User: What surface does the binder cover on this bacterial quorum-quenching N-acyl-homoserine lactonase? Here are the sequences.

Target: MNSEIYIKGKPVSLTVLDYGLFKVHANGRVIGIVGFLIRTDRDETILVDTGFPAKYAYDIEASSAEDKLGSFGVVLSLTEENLPKAQLAKAGVAMDDVDLLVMTHTHIDHVGGIADFPGRPILMSAAERALEKPIYWSGLKPLDWPDREYMLVDGDVDLGPGLKVLAAPGHTIGQLALLVELPETGPVLLTGDAISRPAEIDERFDTADDPTAAIESADRLMRLAAEKGAMIIYGHSPEQWPQLKKSPEFYA

Starting minibinder: SDFDLILDTFANYIKYFIRRIESGKFSPEDRKAFEKAFKKAIKFIATMSPEDRELFIIKFIERLK

In silico complex, binder last:
């Protein structure tokens, strides 16, 4: 029962955060690493995802070697400007202003700053949190769960007026998406890695932890987005990335 | 820009549902969603100037290829 999960205000802005660039070796695609800042009319601040671990901003080569990331891909661009602190600061938000951290899943490019918000609750999937440790990728799990209050969701949850968390398993067991209703832009669906790019739907999600679940989740998200007339922000679309407004710009 | 993002989003809806029709997977739920997306697109287009409306339609057709 999720009666304790509660945001009181309506969203008034959505800021796309630029957490850097990553190149996937298997296909050569250069993808943007994304987070989101949501602010409400009750002065509530919600951060969605935290990028790569901060160490990557200081020594990409050494960090990649430590995490054995080089078999999967390479961080092309990531400096202090791409860390959550700097991205939030561009929007006039301090780290301590974050009221709720939402973790869509725990791959290395999303979970990296999970421990950097002491005293703040973390919302994430119950199924993902039930794992012994966060999984960076391919079974690599150097991180322990930080000692925090966890607001665990099972299925879809109305987090607040105009803000819905959607269960979209398949990429990982607990992948989440978000529907954010903005006053000028209208509804925006943040698919995260449930649909990283439009073409994944045709590729049948062969790299997902559970491709069958991923297909079902993607179909559900596409139908919902169409019903709502939602603008879709994909998880890692190279084509969409240059079109997105990024911090300090925002969607209202 | 919001114009291009909305254009790409709607084009992606249309391509998605066309592929489901062609593969025999177009469900009653798909039809309902498609109808709503189409109505929303018409409403969005109606808010544009005539010049922007013509540009949107031309670019939309290009993206369907």
């Amino acid at each position: 029962m999720n009666s304790e999960i509660y945001i009181k205000g309506k969203p008034v802005s959505l800021t796309v955060l630029d957490y850097g660039l990553f190149k996937v070796h298997a296909n050569g695609r250069v993808i943007g690493i994304v987070g989101f800042l949501i602010r409400t009319d009750r002065d509530e601040t919600i951060l969605v995802d935290t990028g790569f671990p901060a160490k990557y901003a200081y020594d990409i080569e050494a960090s990649s070697a430590e995490d054995k990331l080089g078999s999967f891909g390479v961080v092309l661009s990531l400096t202090e400007e791409n860390l959550p602190k700097a991205q939030l600061a561009k929007a006039g938000v301090a780290m301590d202003d974050v009221d709720l951290l939402v973790m869509t899943h725990t791959h290395i490019d999303h979970v990296g700053g999970i421990a950097d918000f002491p005293g703040r609750p973390i919302l994430m999937s119950a199924a993902e949190r039930a794992l012994e440790k966060p999984i960076y990728w391919s079974g690599l799990k150097p991180l322990d769960w930080p000692d925090r209050e966890y607001m665990l969701v099972d299925g879809d949850v109305d987090l607040g007026p105009g803000l819905k968390v959607l269960a979209a398993p398949g990429h990982t067991i607990g992948q989440l998406a978000l529907l954010v209703e903005l006053p000028e832009t209208g509804p925006v669906l943040l698919t995260g890695d449930a649909i990283s790019r439009p073409a994944e739907i045709d590729e049948r999600f062969d790299t997902a932890d559970d491709p069958t679940a991923a297909i079902e989740s993607a179909d559900r998200l596409m139908r919902l987005a169409a019903e709502k007339g939602a603008m879709i922000i994909y998880g890692h679309s190279p084509e969409q990335w240059p079109q997105l407004k990024k911090s300090p710009e925002f969607y209202a | 820009s919001d114009f291009d993002l909305i254009l790409d989003t709607f084009a992606n809806y249309i391509k998605y549902f066309i592929r489901r029709i062609e593969s025999g997977k177009f469900s009653p739920e798909d039809r309902k969603a498609f109808e709503k997306a189409f109505k929303k697109a018409i409403k969005f287009i109606a808010t544009m100037s005539p010049e922007d409306r013509e540009l949107f339609i031309i670019k939309f057709i290009e993206r369907l290829k």

Advisor: It covers a target helix running through D219, R223 and A226, the strand holding M231 and I232, and nearby residues such as Q243 and Y251. The binder's first helix makes most of the contacts, helped by its second. All structures and binding changes here are computed, not measured. Each variant is compared with the parent, the best design so far.

User: The binder's L55, in the third helix, has no steady target contact. Is it true that L to M at position 55 would leave binding unaffected?

Advisor: Yes, predicted binding is essentially unaffected. Methionine makes no steady contact either, so the parent stays.

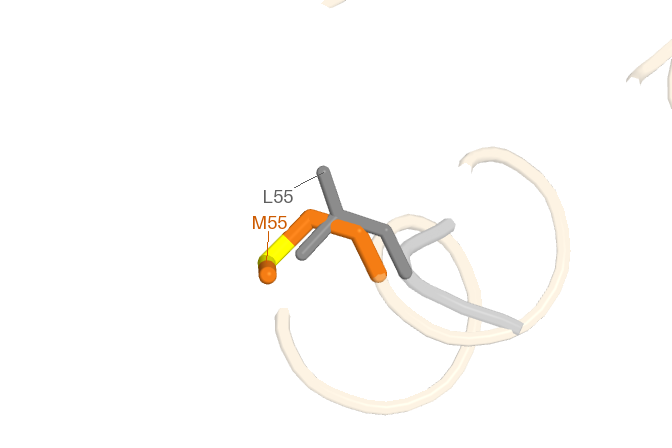
L to M at position 55, with the old side chain gray and the new one orange; target residues, blue in other close-ups, are too distant to draw. Dashes in these pictures mark polar contacts in a single prediction; the text counts only contacts that most of the models share.

User: In the first helix, Y16 lies against the target's I201, D219 and M222 and hydrogen-bonds to D219. Will the target be bound less tightly after Y to S at position 16?

Advisor: Yes, far less tightly in the prediction, and the binder has no reliable placement. Serine is probably too short to cover that patch or reach D219.

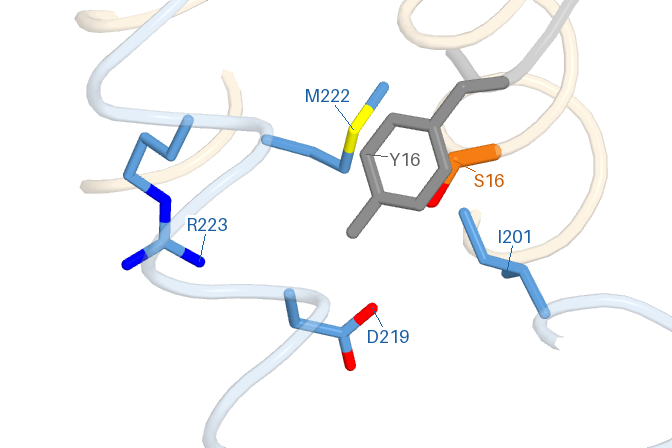
Y to S at position 16, with the target's I201, D219, M222 and R223.

User: L5, in the same helix, nestles among the target's M231, Q240, Q243, L244 and Y251. Does the binder bind better with L to D at position 5?

Advisor: No, it is predicted to bind far worse, and its position becomes uncertain. Burying a charge in this largely nonpolar pocket is likely costly.

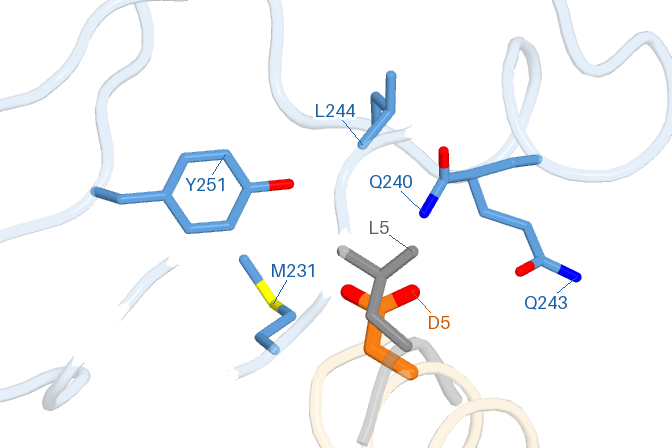
L to D at position 5, with the target's M231, Q240, Q243, L244 and Y251.

User: The first helix's F17 rests on the target's A226. Does F to R at position 17 do anything to binding at all?

Advisor: Yes, it greatly weakens predicted binding, leaving no dependable model of the complex. Alanine's methyl group presumably suits a nonpolar ring better than a charged side chain.

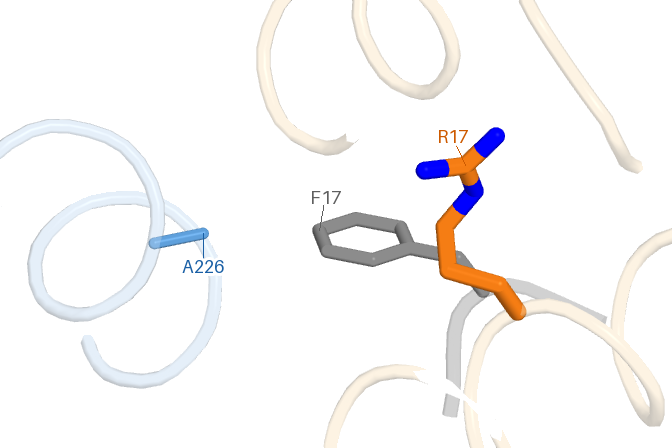
F to R at position 17, beside the target's A226.

User: Back to L5, in the pocket by the target's M231 and L244. Is it true that L to Q at position 5 would leave binding unaffected?

Advisor: No, binding is expected to drop. Glutamine touches M231 and hydrogen-bonds to Q240, but loses the packing against Q243, L244 and Y251. The new bond apparently cannot replace leucine's nonpolar fit.

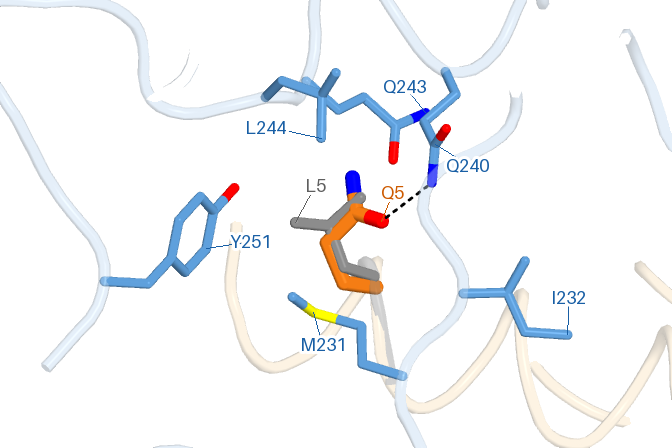
L to Q at position 5, with target residues including M231, Q240 and L244.

User: T9, in the first helix, touches the target's M231 and I232 and hydrogen-bonds to the I232 backbone. Will the target be bound less tightly after T to V at position 9?

Advisor: Yes, less tightly, by prediction. Valine touches A230 and M231 but has no hydroxyl for the backbone bond, a likely cause. The binder's D2 also loses its salt bridge to K245, and L5 slips away from Q243 and L244.

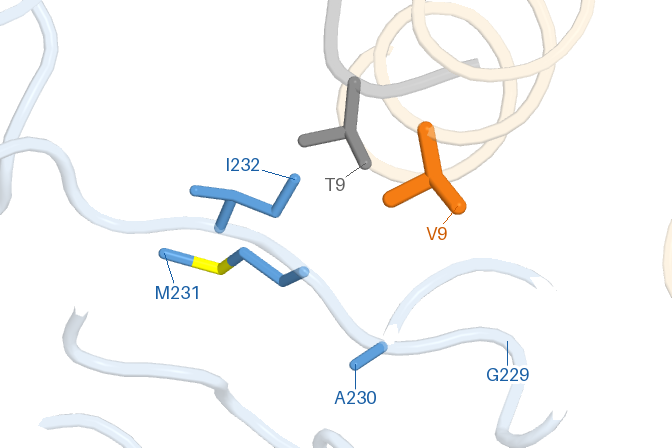
T to V at position 9, with the target's G229, A230, M231 and I232.

User: R20, also in the first helix, forms a salt bridge with the target's D219, close to the target's positive R223. Does the binder bind better with R to W at position 20?

Advisor: No, predicted binding is far worse, with no trustworthy placement. Tryptophan cannot form the salt bridge, and its bulk may fit poorly between charged neighbors.

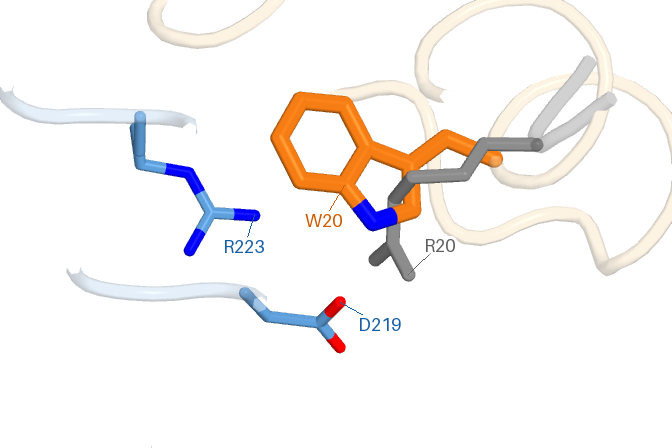
R to W at position 20, with the target's D219 and R223.

User: The parent still has L5 against the target's M231, Q240, Q243, L244 and Y251. Does L to I at position 5 do anything to binding?

Advisor: Yes, it weakens computed binding. Isoleucine keeps those contacts except Q240. It is just as nonpolar but branches nearer the backbone, so shape seems to matter too.

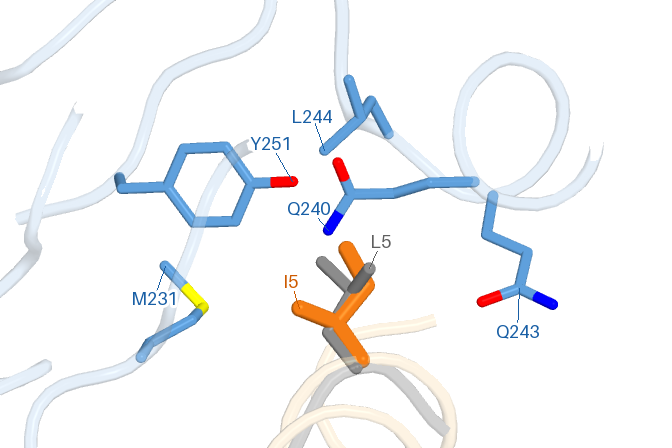
L to I at position 5, with the target's M231, Q240, Q243, L244 and Y251.

User: In the second helix, A33 touches the target's R223. Is it true that A to S at position 33 would leave binding unaffected?

Advisor: No, predicted binding drops. Serine touches A226 instead, and the binder's D4 meets Q243. A hydroxyl may be poorly accommodated where the helices meet.

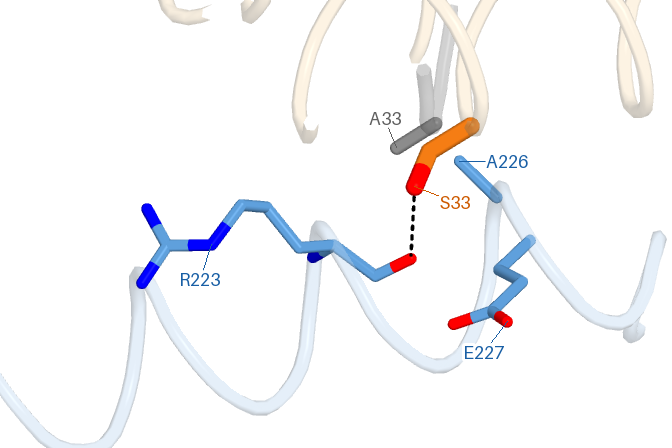
A to S at position 33, with the target's R223, A226 and E227.

User: T9 lies against the target's M231 and I232, bonded to the latter's backbone. Will the target be bound less tightly after T to S at position 9?

Advisor: No, more tightly in the prediction, and this variant becomes the parent. Serine keeps those contacts and the bond. The binder's D2 now touches Y251, I6 touches M231 and F17 touches R223, while Y13 loses its I232 contact and its hydrogen bonds to the A225 and A230 backbone. Shedding a methyl may let the helix settle more favorably.

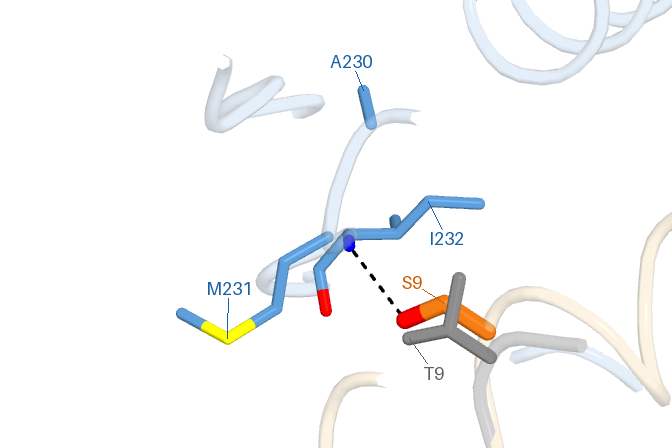
T to S at position 9, with the target's A230, M231 and I232.

User: K65, at the binder's tail, has no steady target contact. Does the binder bind better with K to R at position 65?

Advisor: No, predicted binding is about the same. Arginine also stays clear of the target, and the mutation is not kept.

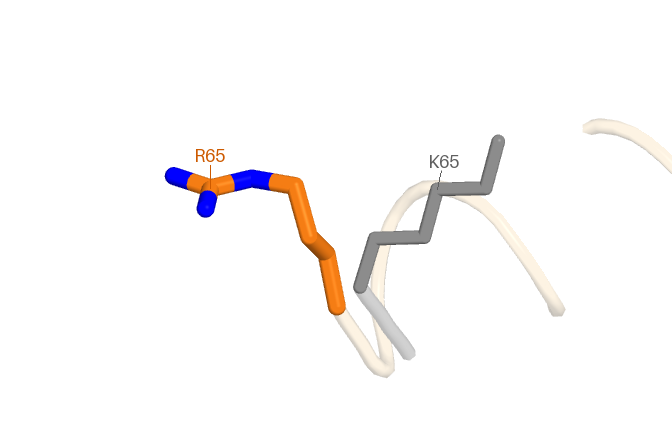
K to R at position 65, with no target residue near enough to draw.

User: The parent's S9 touches the target's M231 and I232 and bonds to the I232 backbone. Does S to N at position 9 do anything to binding?

Advisor: Yes, it weakens modelled binding, although asparagine keeps those interactions. The binder's Y13 regains its backbone bonds and touches M222, but the D2, I6 and F17 contacts that came with serine disappear. The site seems to want a side chain that is small as well as hydrogen-bonding.

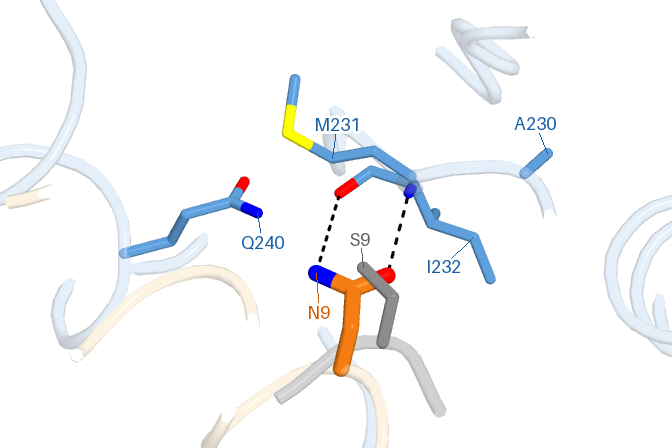
S to N at position 9, with the target's A230, M231, I232 and Q240.

User: I6, in the first helix, touches the target's M231. Is it true that I to L at position 6 would leave binding unaffected?

Advisor: Yes, essentially unaffected in the prediction. Leucine touches M231 too, suggesting that either nonpolar shape serves. The parent keeps isoleucine.

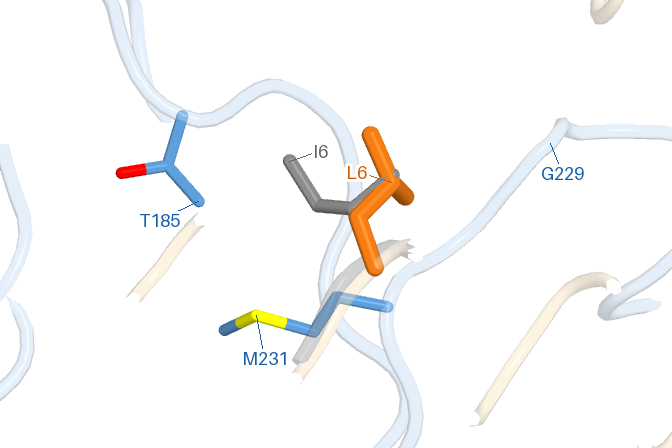
I to L at position 6, with the target's T185, G229 and M231.

User: A33 still sits against the target's R223. Will the target be bound less tightly after A to P at position 33?

Advisor: No, about equally tightly, as computed, so alanine stays. Proline touches R223 and E227. The binder's Y13 gains G229 and I232, and E29 gains R223, while S9 loses its packing against I232. Proline often strains helices, but being compact and nonpolar may suit it here.

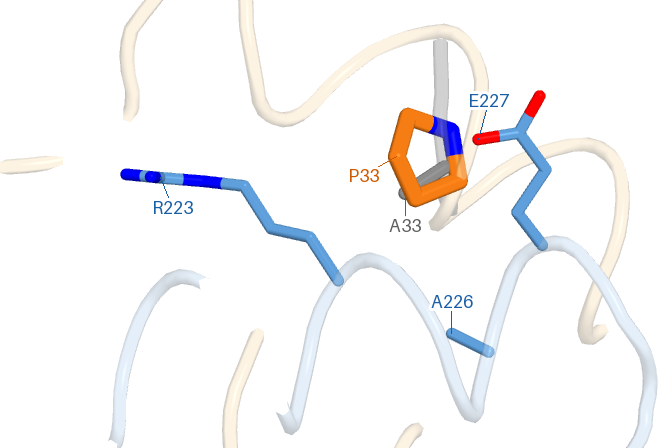
A to P at position 33, with the target's R223, A226 and E227.

User: R20 still pairs with the target's D219, near R223. Does the binder bind better with R to K at position 20?

Advisor: Yes, it is predicted to bind better, and this becomes the parent. Lysine keeps the salt bridge and remains near R223. The binder's E29 now touches R223, D30 approaches the like-charged D219, and R19 stops packing against D202 but keeps that salt bridge. These contacts do not clearly explain the gain, though lysine's smaller tip may fit more easily.

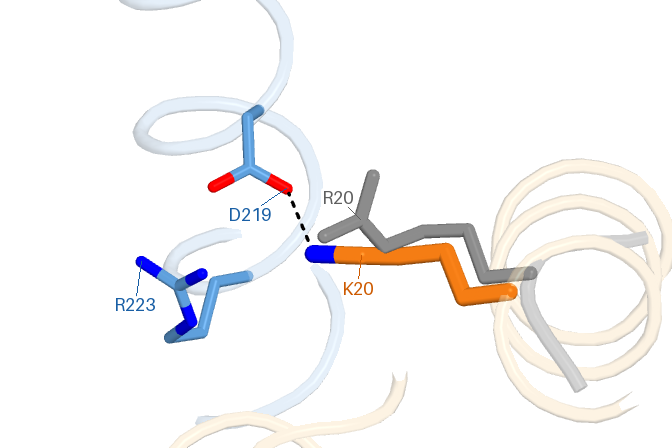
R to K at position 20, with the target's D219 and R223.

User: With K20 now bridging to the target's D219, does K to Q at position 20 do anything to binding?

Advisor: Yes, it weakens predicted binding. Glutamine only grazes D219. The binder's F17 and E29 lose contact with R223, while D30 leans on R223, away from D219, and R19 settles against D202 again. Losing the salt bridge is the likely cost.

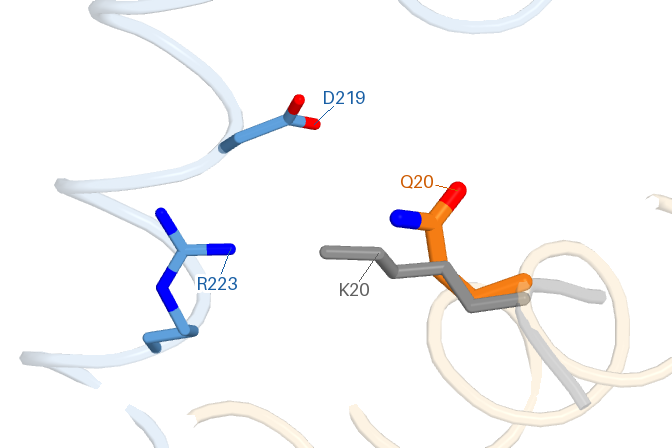
K to Q at position 20, with the target's D219 and R223.

User: Which design is best overall?

Advisor: The one carrying T to S at position 9 and R to K at position 20. It is predicted to bind far better than the start, with a confidently modelled interface.

Final sequence: SDFDLILDSFANYIKYFIRKIESGKFSPEDRKAFEKAFKKAIKFIATMSPEDRELFIIKFIERLK

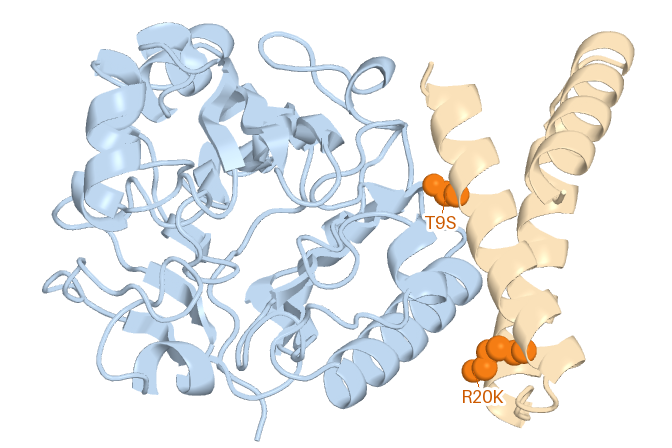
The final complex, with the target pale blue, the binder pale orange and the changed side chains at positions 9 and 20 as orange spheres.

User: So what does this target want from a binder?

Advisor: The predictions favor a first helix with leucine at position 5, in the pocket by the target's M231 and L244, and a small hydrogen-bonding serine at 9, against the I232 backbone. They favor tyrosine at 16, covering I201 and M222 and bonding to D219, phenylalanine at 17 over A226, and a positive charge at 20 for D219, preferably lysine. In the second helix, position 33 suits a compact nonpolar residue.

They disfavor aspartate, glutamine or even isoleucine at 5, extra bulk or loss of the hydrogen bond at 9, serine at 16 or 33, arginine at 17, and uncharged replacements at 20. Conservative mutations at 6, 55 and 65 make little predicted difference.